The target is Cu-Zn superoxide dismutase from Aspergillus niger: VKAVAVIRGDSKVSGTVTFEQANENTPTTISWNITGHDANAERGFHVHQFGDNTNGCTSAGPHFNPYGKTHGAPEDDERHVGDLGNFKTDAEGNAVGSKQDKLVKLIGAESVLGRTLVVHAGTDDLGRGGNEESKKTGNAGPRPACGVIGIAA

The starting binder is a nanobody, numbered sequentially along its chain: EVQLVESGGGLVQPGGSLTLSCAASGFTISDYLMAWYRQAPGKKRELVAFIGPLGMTNYMDSVKGRFTISRDNAKNSVYLQMNSLRAEDTAVYYCAAQKVNSELPSWGQGTLVTVSS

Modelled complex:
Amino acid sequence: VKAVAVIRGDSKVSGTVTFEQANENTPTTISWNITGHDANAERGFHVHQFGDNTNGCTSAGPHFNPYGKTHGAPEDDERHVGDLGNFKTDAEGNAVGSKQDKLVKLIGAESVLGRTLVVHAGTDDLGRGGNEESKKTGNAGPRPACGVIGIAA
Amino acid sequence: EVQLVESGGGLVQPGGSLTLSCAASGFTISDYLMAWYRQAPGKKRELVAFIGPLGMTNYMDSVKGRFTISRDNAKNSVYLQMNSLRAEDTAVYYCAAQKVNSELPSWGQGTLVTVSS
């Protein structure tokens, strides 16, 4: 299964995030090409619960969290399913990269198809920021761009 | 142990075509994000295109519709078909492989493409 989120919003941040999963039991490969963000930074991105863009990226709701856990790093056992951590930007505010994730799935009951990928304005503290907000959002801040995760060819 | 060897570069007229090849050894590309980057004289290395393990592609805007990235897992190789070449496409082209959950790609030695009348 292949999927794509076209990242856009009321900001200069834009790009694509692609998802590839061979079968239900394999990790999902997540690849990104983002432009227009802050230079030389780490910036959070997460799968949010709703594919609802009726109030821009805000209507996407909280991190996708079907198992009722607290926010964490992608490598943590205690994390939301949607907790993809940070991507790094270069000196021009561009980011290209990829990772695999064991919890984000395109196949099965917990599929992220039809949900929203949100690119944040700030850095995800990975649940280690020492306040209650860290355990909910990682203090990643505003949502300058997002896209619904749709089936791709 | 990862080795990437590019070939197929050369001198070509504007509007012409070239196919770049990247042969990988020391690993199997089937589970890697594979990419082409380029570096023009005096400029930073920039992404040209990437291709995911299941064939999802991404291109920089200036090459969309002109360049096609592909992979052949049986030959452990990646290709870049370049059509409608322009002078601004003159650069050294690098093949890159990104292992799962790694932020650092492995690089090839590069192949020079010169677009000149």

Nothing here has been measured: every structure and every effect on binding comes from a computer prediction.

The first mutant is M56F. The binder's M56, in CDR2, rests against target K2, T18 and E20, and its backbone hydrogen-bonds to E20. Would we expect this mutant to bind less well than the start?

Prediction: Yes, far less well. The model finds no convincing placement for the binder. A rigid ring probably fits poorly where flexible methionine lies, and the start remains the running best.

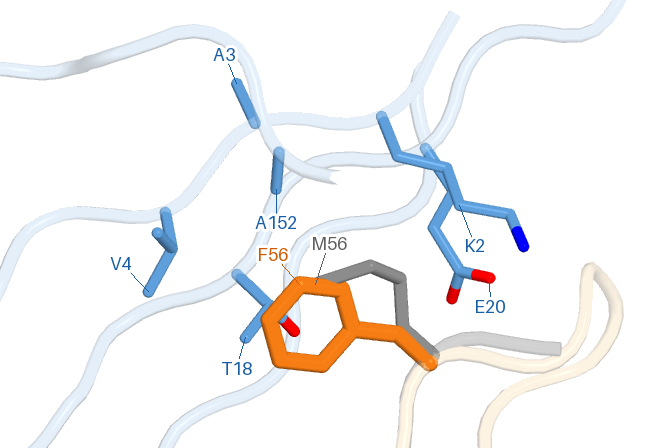
M56F, with the old side chain gray, the new one orange, and target residues including K2, T18 and E20 blue. Dashes in these pictures mark polar contacts in a single prediction; the description keeps to bonds found in a majority of the models.

In CDR3, V100 touches target Q100. Is binding lower or higher after V100L?

Prediction: Essentially the same. Leucine also reaches target K99, while binder L54 loses a backbone hydrogen bond to target K2. These changes may cancel, and valine stays.

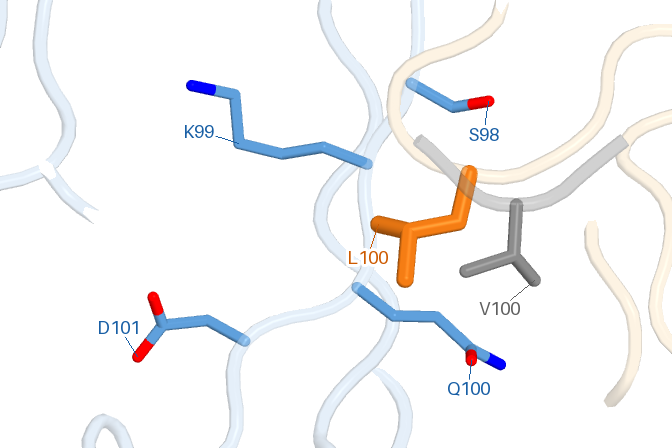
V100L beside target S98, K99 and Q100.

Also in CDR3, E103 has no consistent partner on the target. Does E103W affect binding?

Prediction: It doesn't appear to. Tryptophan lies against target V96 and G97, and binder Q98 gains hydrogen bonds to target S98. The added contacts bring no clear benefit, so the substitution is dropped.

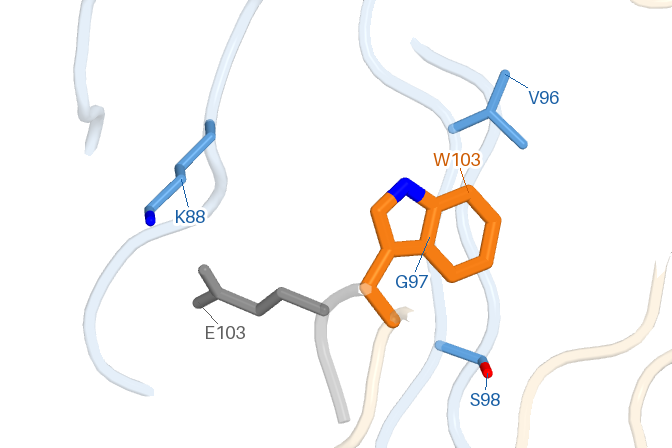
E103W with target K88, V96, G97 and S98.

The binder's N58, in CDR2, hydrogen-bonds to target T16 and N33. Which way, if any, does N58V move binding?

Prediction: Neither way. Valine gives up both bonds but leans on target T16, and binder L47 meets target N33. New packing and new CDR3 hydrogen bonds may compensate. The running best is unchanged.

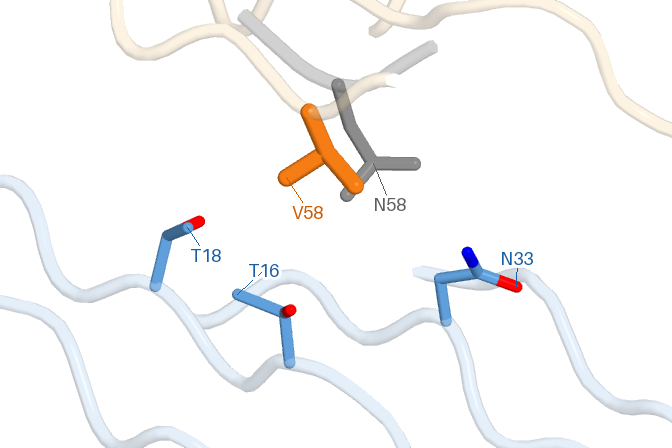
N58V near target T16, T18 and N33.

In CDR2, G52 just grazes target E20, which M56 also contacts. What happens when the binder carries G52Q+M56H?

Prediction: Binding probably deteriorates sharply, and no reliable complex emerges. Glutamine may crowd a tight spot, or histidine may suit the methionine site poorly; the pair cannot tell us which.

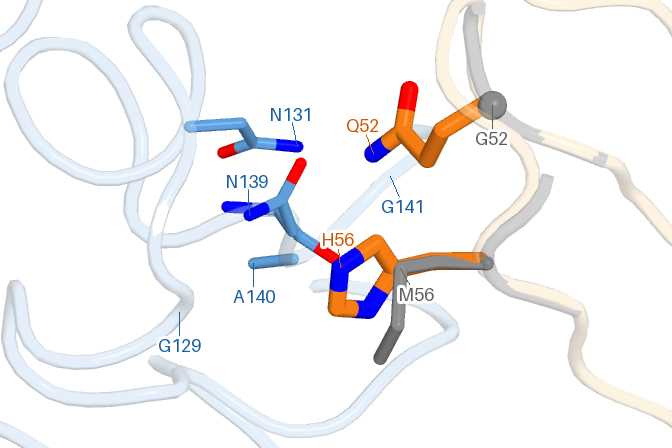
G52Q+M56H, with the earlier binder overlaid on the mutant's pose, near target N131, N139 and A140.

The binder's Q98, in CDR3, only brushes target G97 and S98. Would we anticipate weaker binding from Q98L?

Prediction: No, much better binding. Leucine settles onto target G97, and binder L33 gains contact with target S31. Glycine leaves the strand's surface exposed, and a nonpolar side chain plausibly covers it at less cost than an amide that must shed water. This becomes the running best.

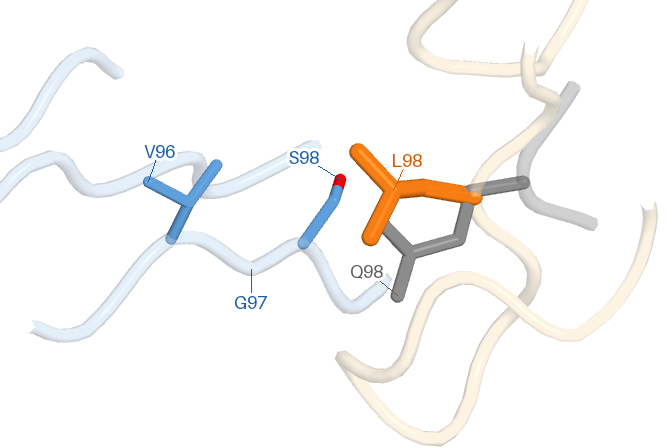
Q98L facing target V96, G97 and S98.

Binder M56 now touches target K2, A3, T18 and E20, while N58 still bonds to target T16 and N33. Is binding lower or higher after M56L+N58V?

Prediction: Higher, and both substitutions are carried forward. L56 keeps most of methionine's contacts, including the backbone bond to target E20, and V58 meets target T16. The earlier tie for N58V points toward leucine, perhaps because it is less floppy than methionine, but M56L is never tested alone.

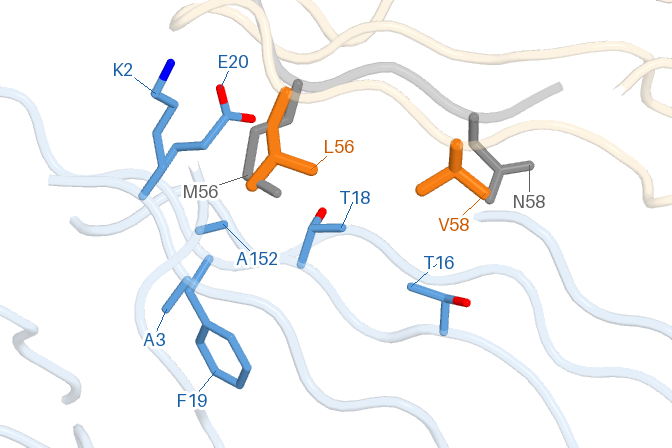
M56L+N58V with target K2, T16, T18 and E20.

The new L56 lies across target K2, T18 and E20. Does L56G make a difference?

Prediction: It seems to: binding weakens drastically, and the binder's position becomes uncertain. Glycine could still offer a backbone hydrogen bond, so lost packing or a looser loop is the likely cause.

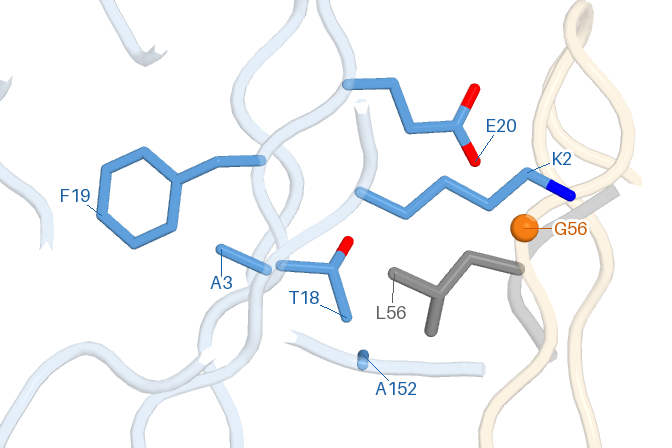
L56G among target K2, T18 and E20.

In CDR2, F50 contacts target S31, W32 and V96, while L56 covers target K2, T18 and E20. In which direction, if any, does F50M+L56Y shift binding?

Prediction: Steeply downward. M50 touches target N33 instead, Y56 reaches target V4 and A152 but leaves K2, and binder L47 loses its contacts. Another ring at 56 is suspect, though either substitution could be responsible.

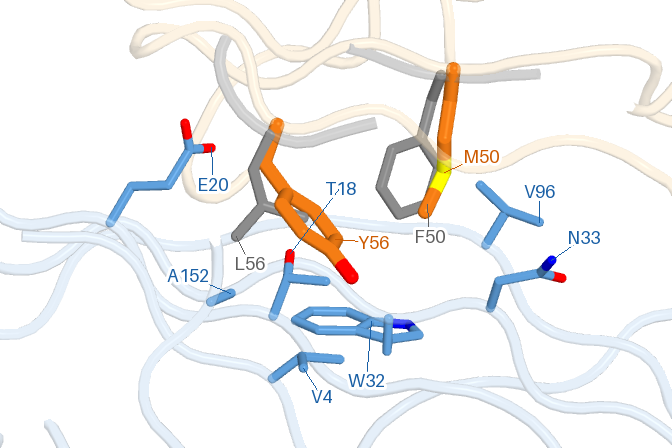
F50M+L56Y with target T18, E20, W32, N33 and V96.

Binder G52 skims target E20, and L54 sits against target K2, E20, Q21 and A22. What becomes of binding with G52Y+L54W?

Prediction: It probably falls a long way, as the model cannot dock the binder with confidence. Two large rings may overfill this CDR2 turn, although their separate effects are unknown.

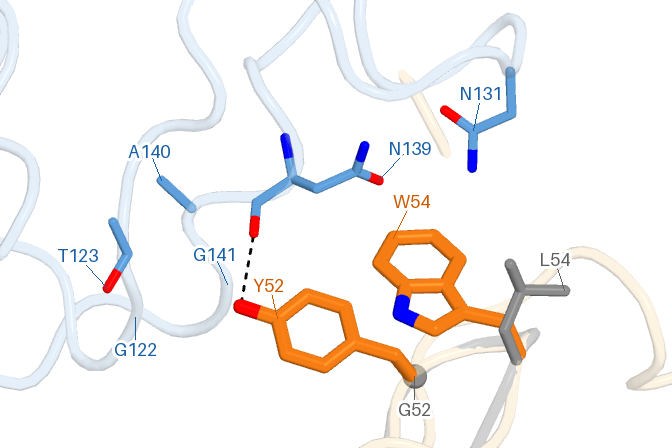
G52Y+L54W, with the earlier binder overlaid on the mutant's pose, near target T123, N131 and N139.

The binder's K99, in CDR3, makes only glancing contact with target S98. Should we expect K99T to bind less well than the running best?

Prediction: Yes, weaker binding is expected. Threonine hardly touches the target either, but binder K44, F50 and V58 lose contact with target E92, V96 and T16, respectively. The effect may be indirect, through the shape of the loop.

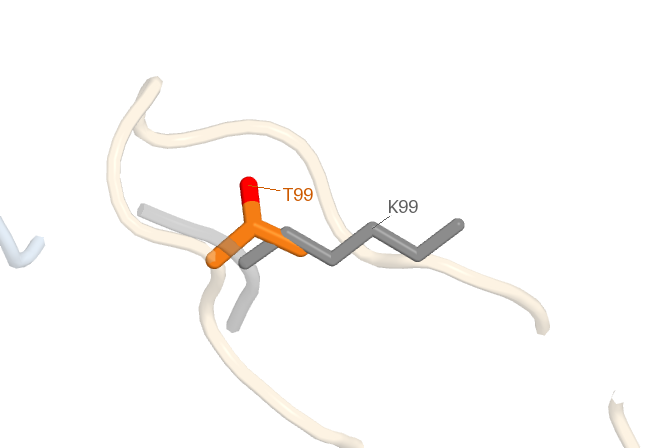
K99T, with no target residue close enough to draw.

Farther along CDR3, L104 makes no lasting contact with the target. Is binding lower or higher with L104S?

Prediction: Higher, making this the running best. Serine has no steady partner either, but binder N101 now pairs backbone to backbone with target S98, and framework Y37 hydrogen-bonds to target N33. Binder L33, L47 and F50 give up some packing. A small polar residue may let CDR3 settle more favorably along the target strand.

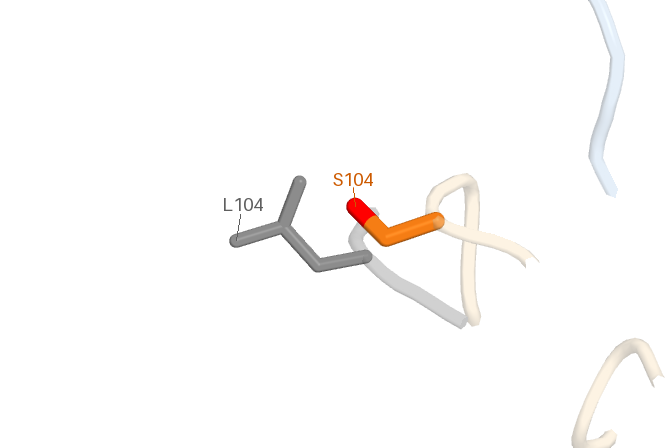
L104S, with no target residue within drawing range.

Besides pairing with target S98, binder N101 touches target K99 and hydrogen-bonds to the backbone of target Q100. Does N101H alter binding?

Prediction: Apparently not. Histidine preserves those interactions, which probably explains the tie, and adds packing against target Q100. Asparagine stays.

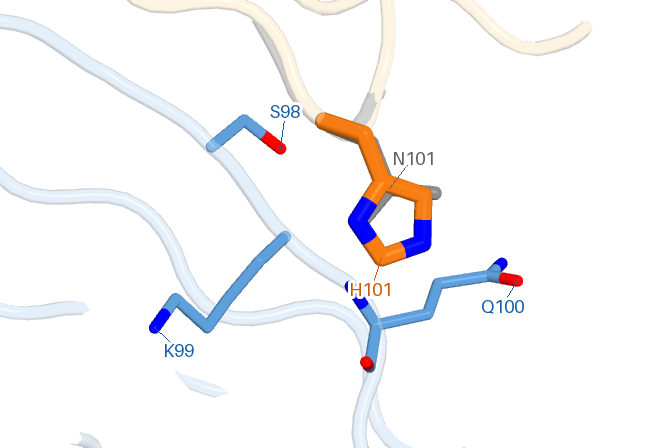
N101H alongside target S98, K99 and Q100.

N101T replaces the same link to target S98, K99 and Q100. Which way does binding go, if it moves?

Prediction: Downward. Threonine holds no consistent contact with the target. Branching close to the backbone, it may lack the reach and geometry that asparagine and histidine share.

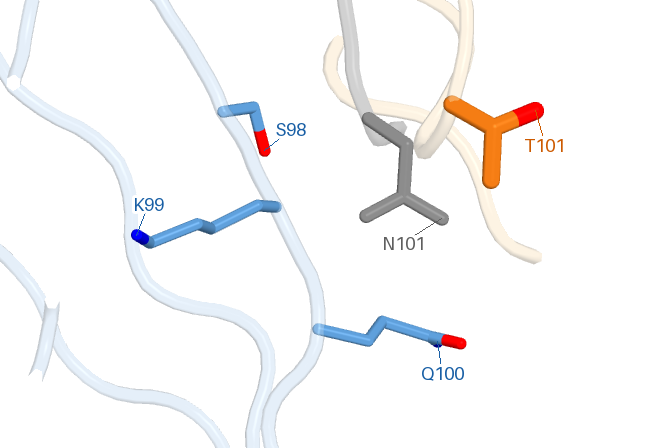
N101T alongside target S98, K99 and Q100.

Binder V100 still rests on target Q100. What happens when the current running best carries V100L?

Prediction: Binding probably deteriorates. Leucine adds contact with target S98, but binder Y37 loses its bond to target N33, and L56 slips off target A3 and A152. This substitution was neutral earlier, so the loop may now have less room for extra bulk.

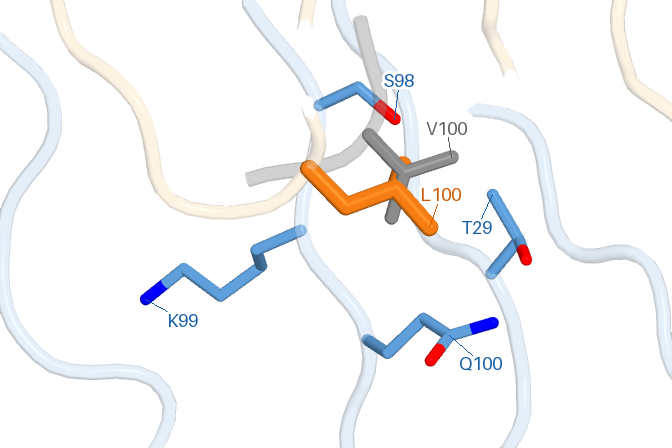
V100L with target T29, S98, K99 and Q100.

Binder E103 now lies against target W32, K88 and G97 and hydrogen-bonds to the K88 backbone. Would we anticipate weaker binding from E103D?

Prediction: Yes. Aspartate forms a salt bridge with target K88, yet loses the backbone bond and the contacts with target W32 and G97. The charge is unchanged, so the shorter reach is the likely problem.

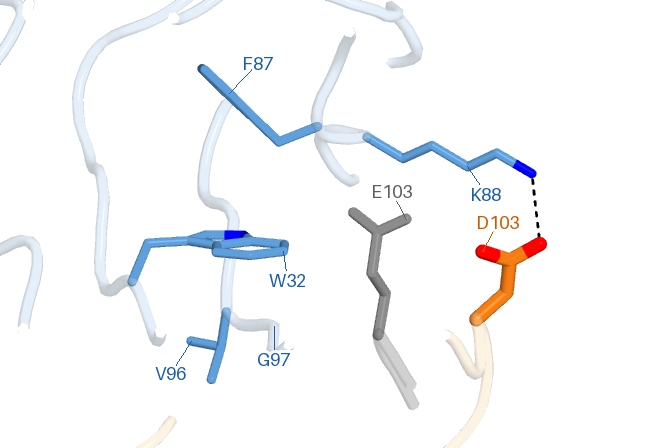
E103D near target W32, K88 and G97.

E103T changes the same glutamate, with its contacts to target W32, K88 and G97. Is binding lower or higher afterward?

Prediction: Lower. Of those partners, threonine keeps only G97. It is probably too short to span the site, whereas the larger tryptophan was tolerated in the starting design.

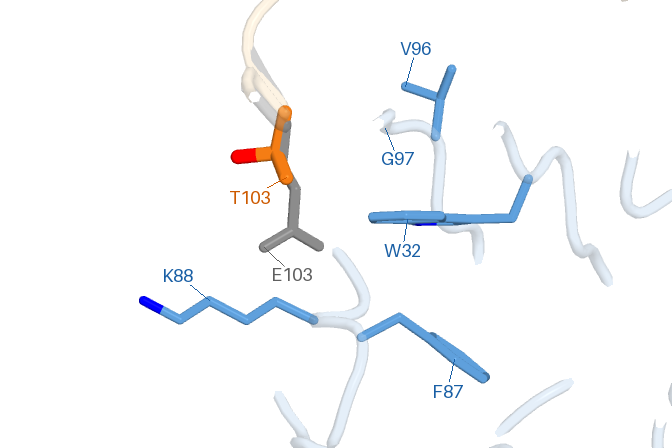
E103T near target W32, K88 and G97.

The best design overall carries M56L+N58V+Q98L+L104S. Its interface is modelled with confidence, and it is predicted to bind far better than the start: EVQLVESGGGLVQPGGSLTLSCAASGFTISDYLMAWYRQAPGKKRELVAFIGPLGLTVYMDSVKGRFTISRDNAKNSVYLQMNSLRAEDTAVYYCAALKVNSESPSWGQGTLVTVSS

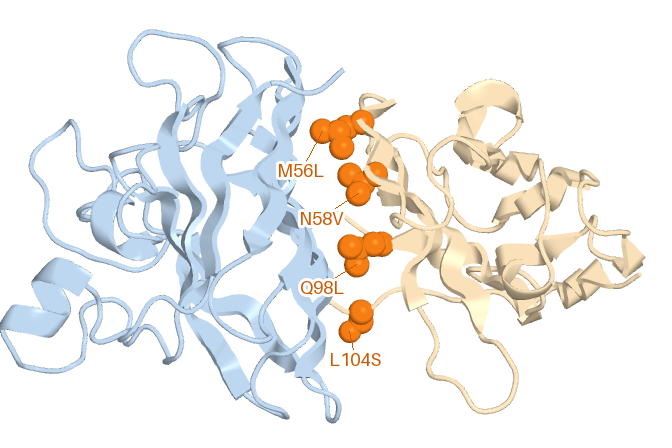
The final complex, with the target pale blue, the binder pale orange, and the side chains of M56L+N58V+Q98L+L104S as orange spheres.

Against this target, the predictions favor nonpolar side chains of moderate size laid over its strands. The clearest case is leucine at binder position 98, covering target G97. Position 56 does well with leucine or methionine against target K2, T18 and E20, while 58 accepts valine or asparagine. Avoid glycine and phenylalanine at 56. Histidine and tyrosine there, like replacements for F50, G52 and L54, fare poorly but are only tested in pairs.

In CDR3, the predictions favor a loop whose backbone pairs with target S98. That goes with lysine at 99, valine at 100, asparagine or histidine at 101, glutamate at 103 reaching target W32 and K88, and serine at 104. Once the loop sits this way, avoid leucine at 100, threonine at 101 and shorter side chains at 103. Positions 99 and 104 deserve care too, since residues with little direct contact can still shift predicted binding.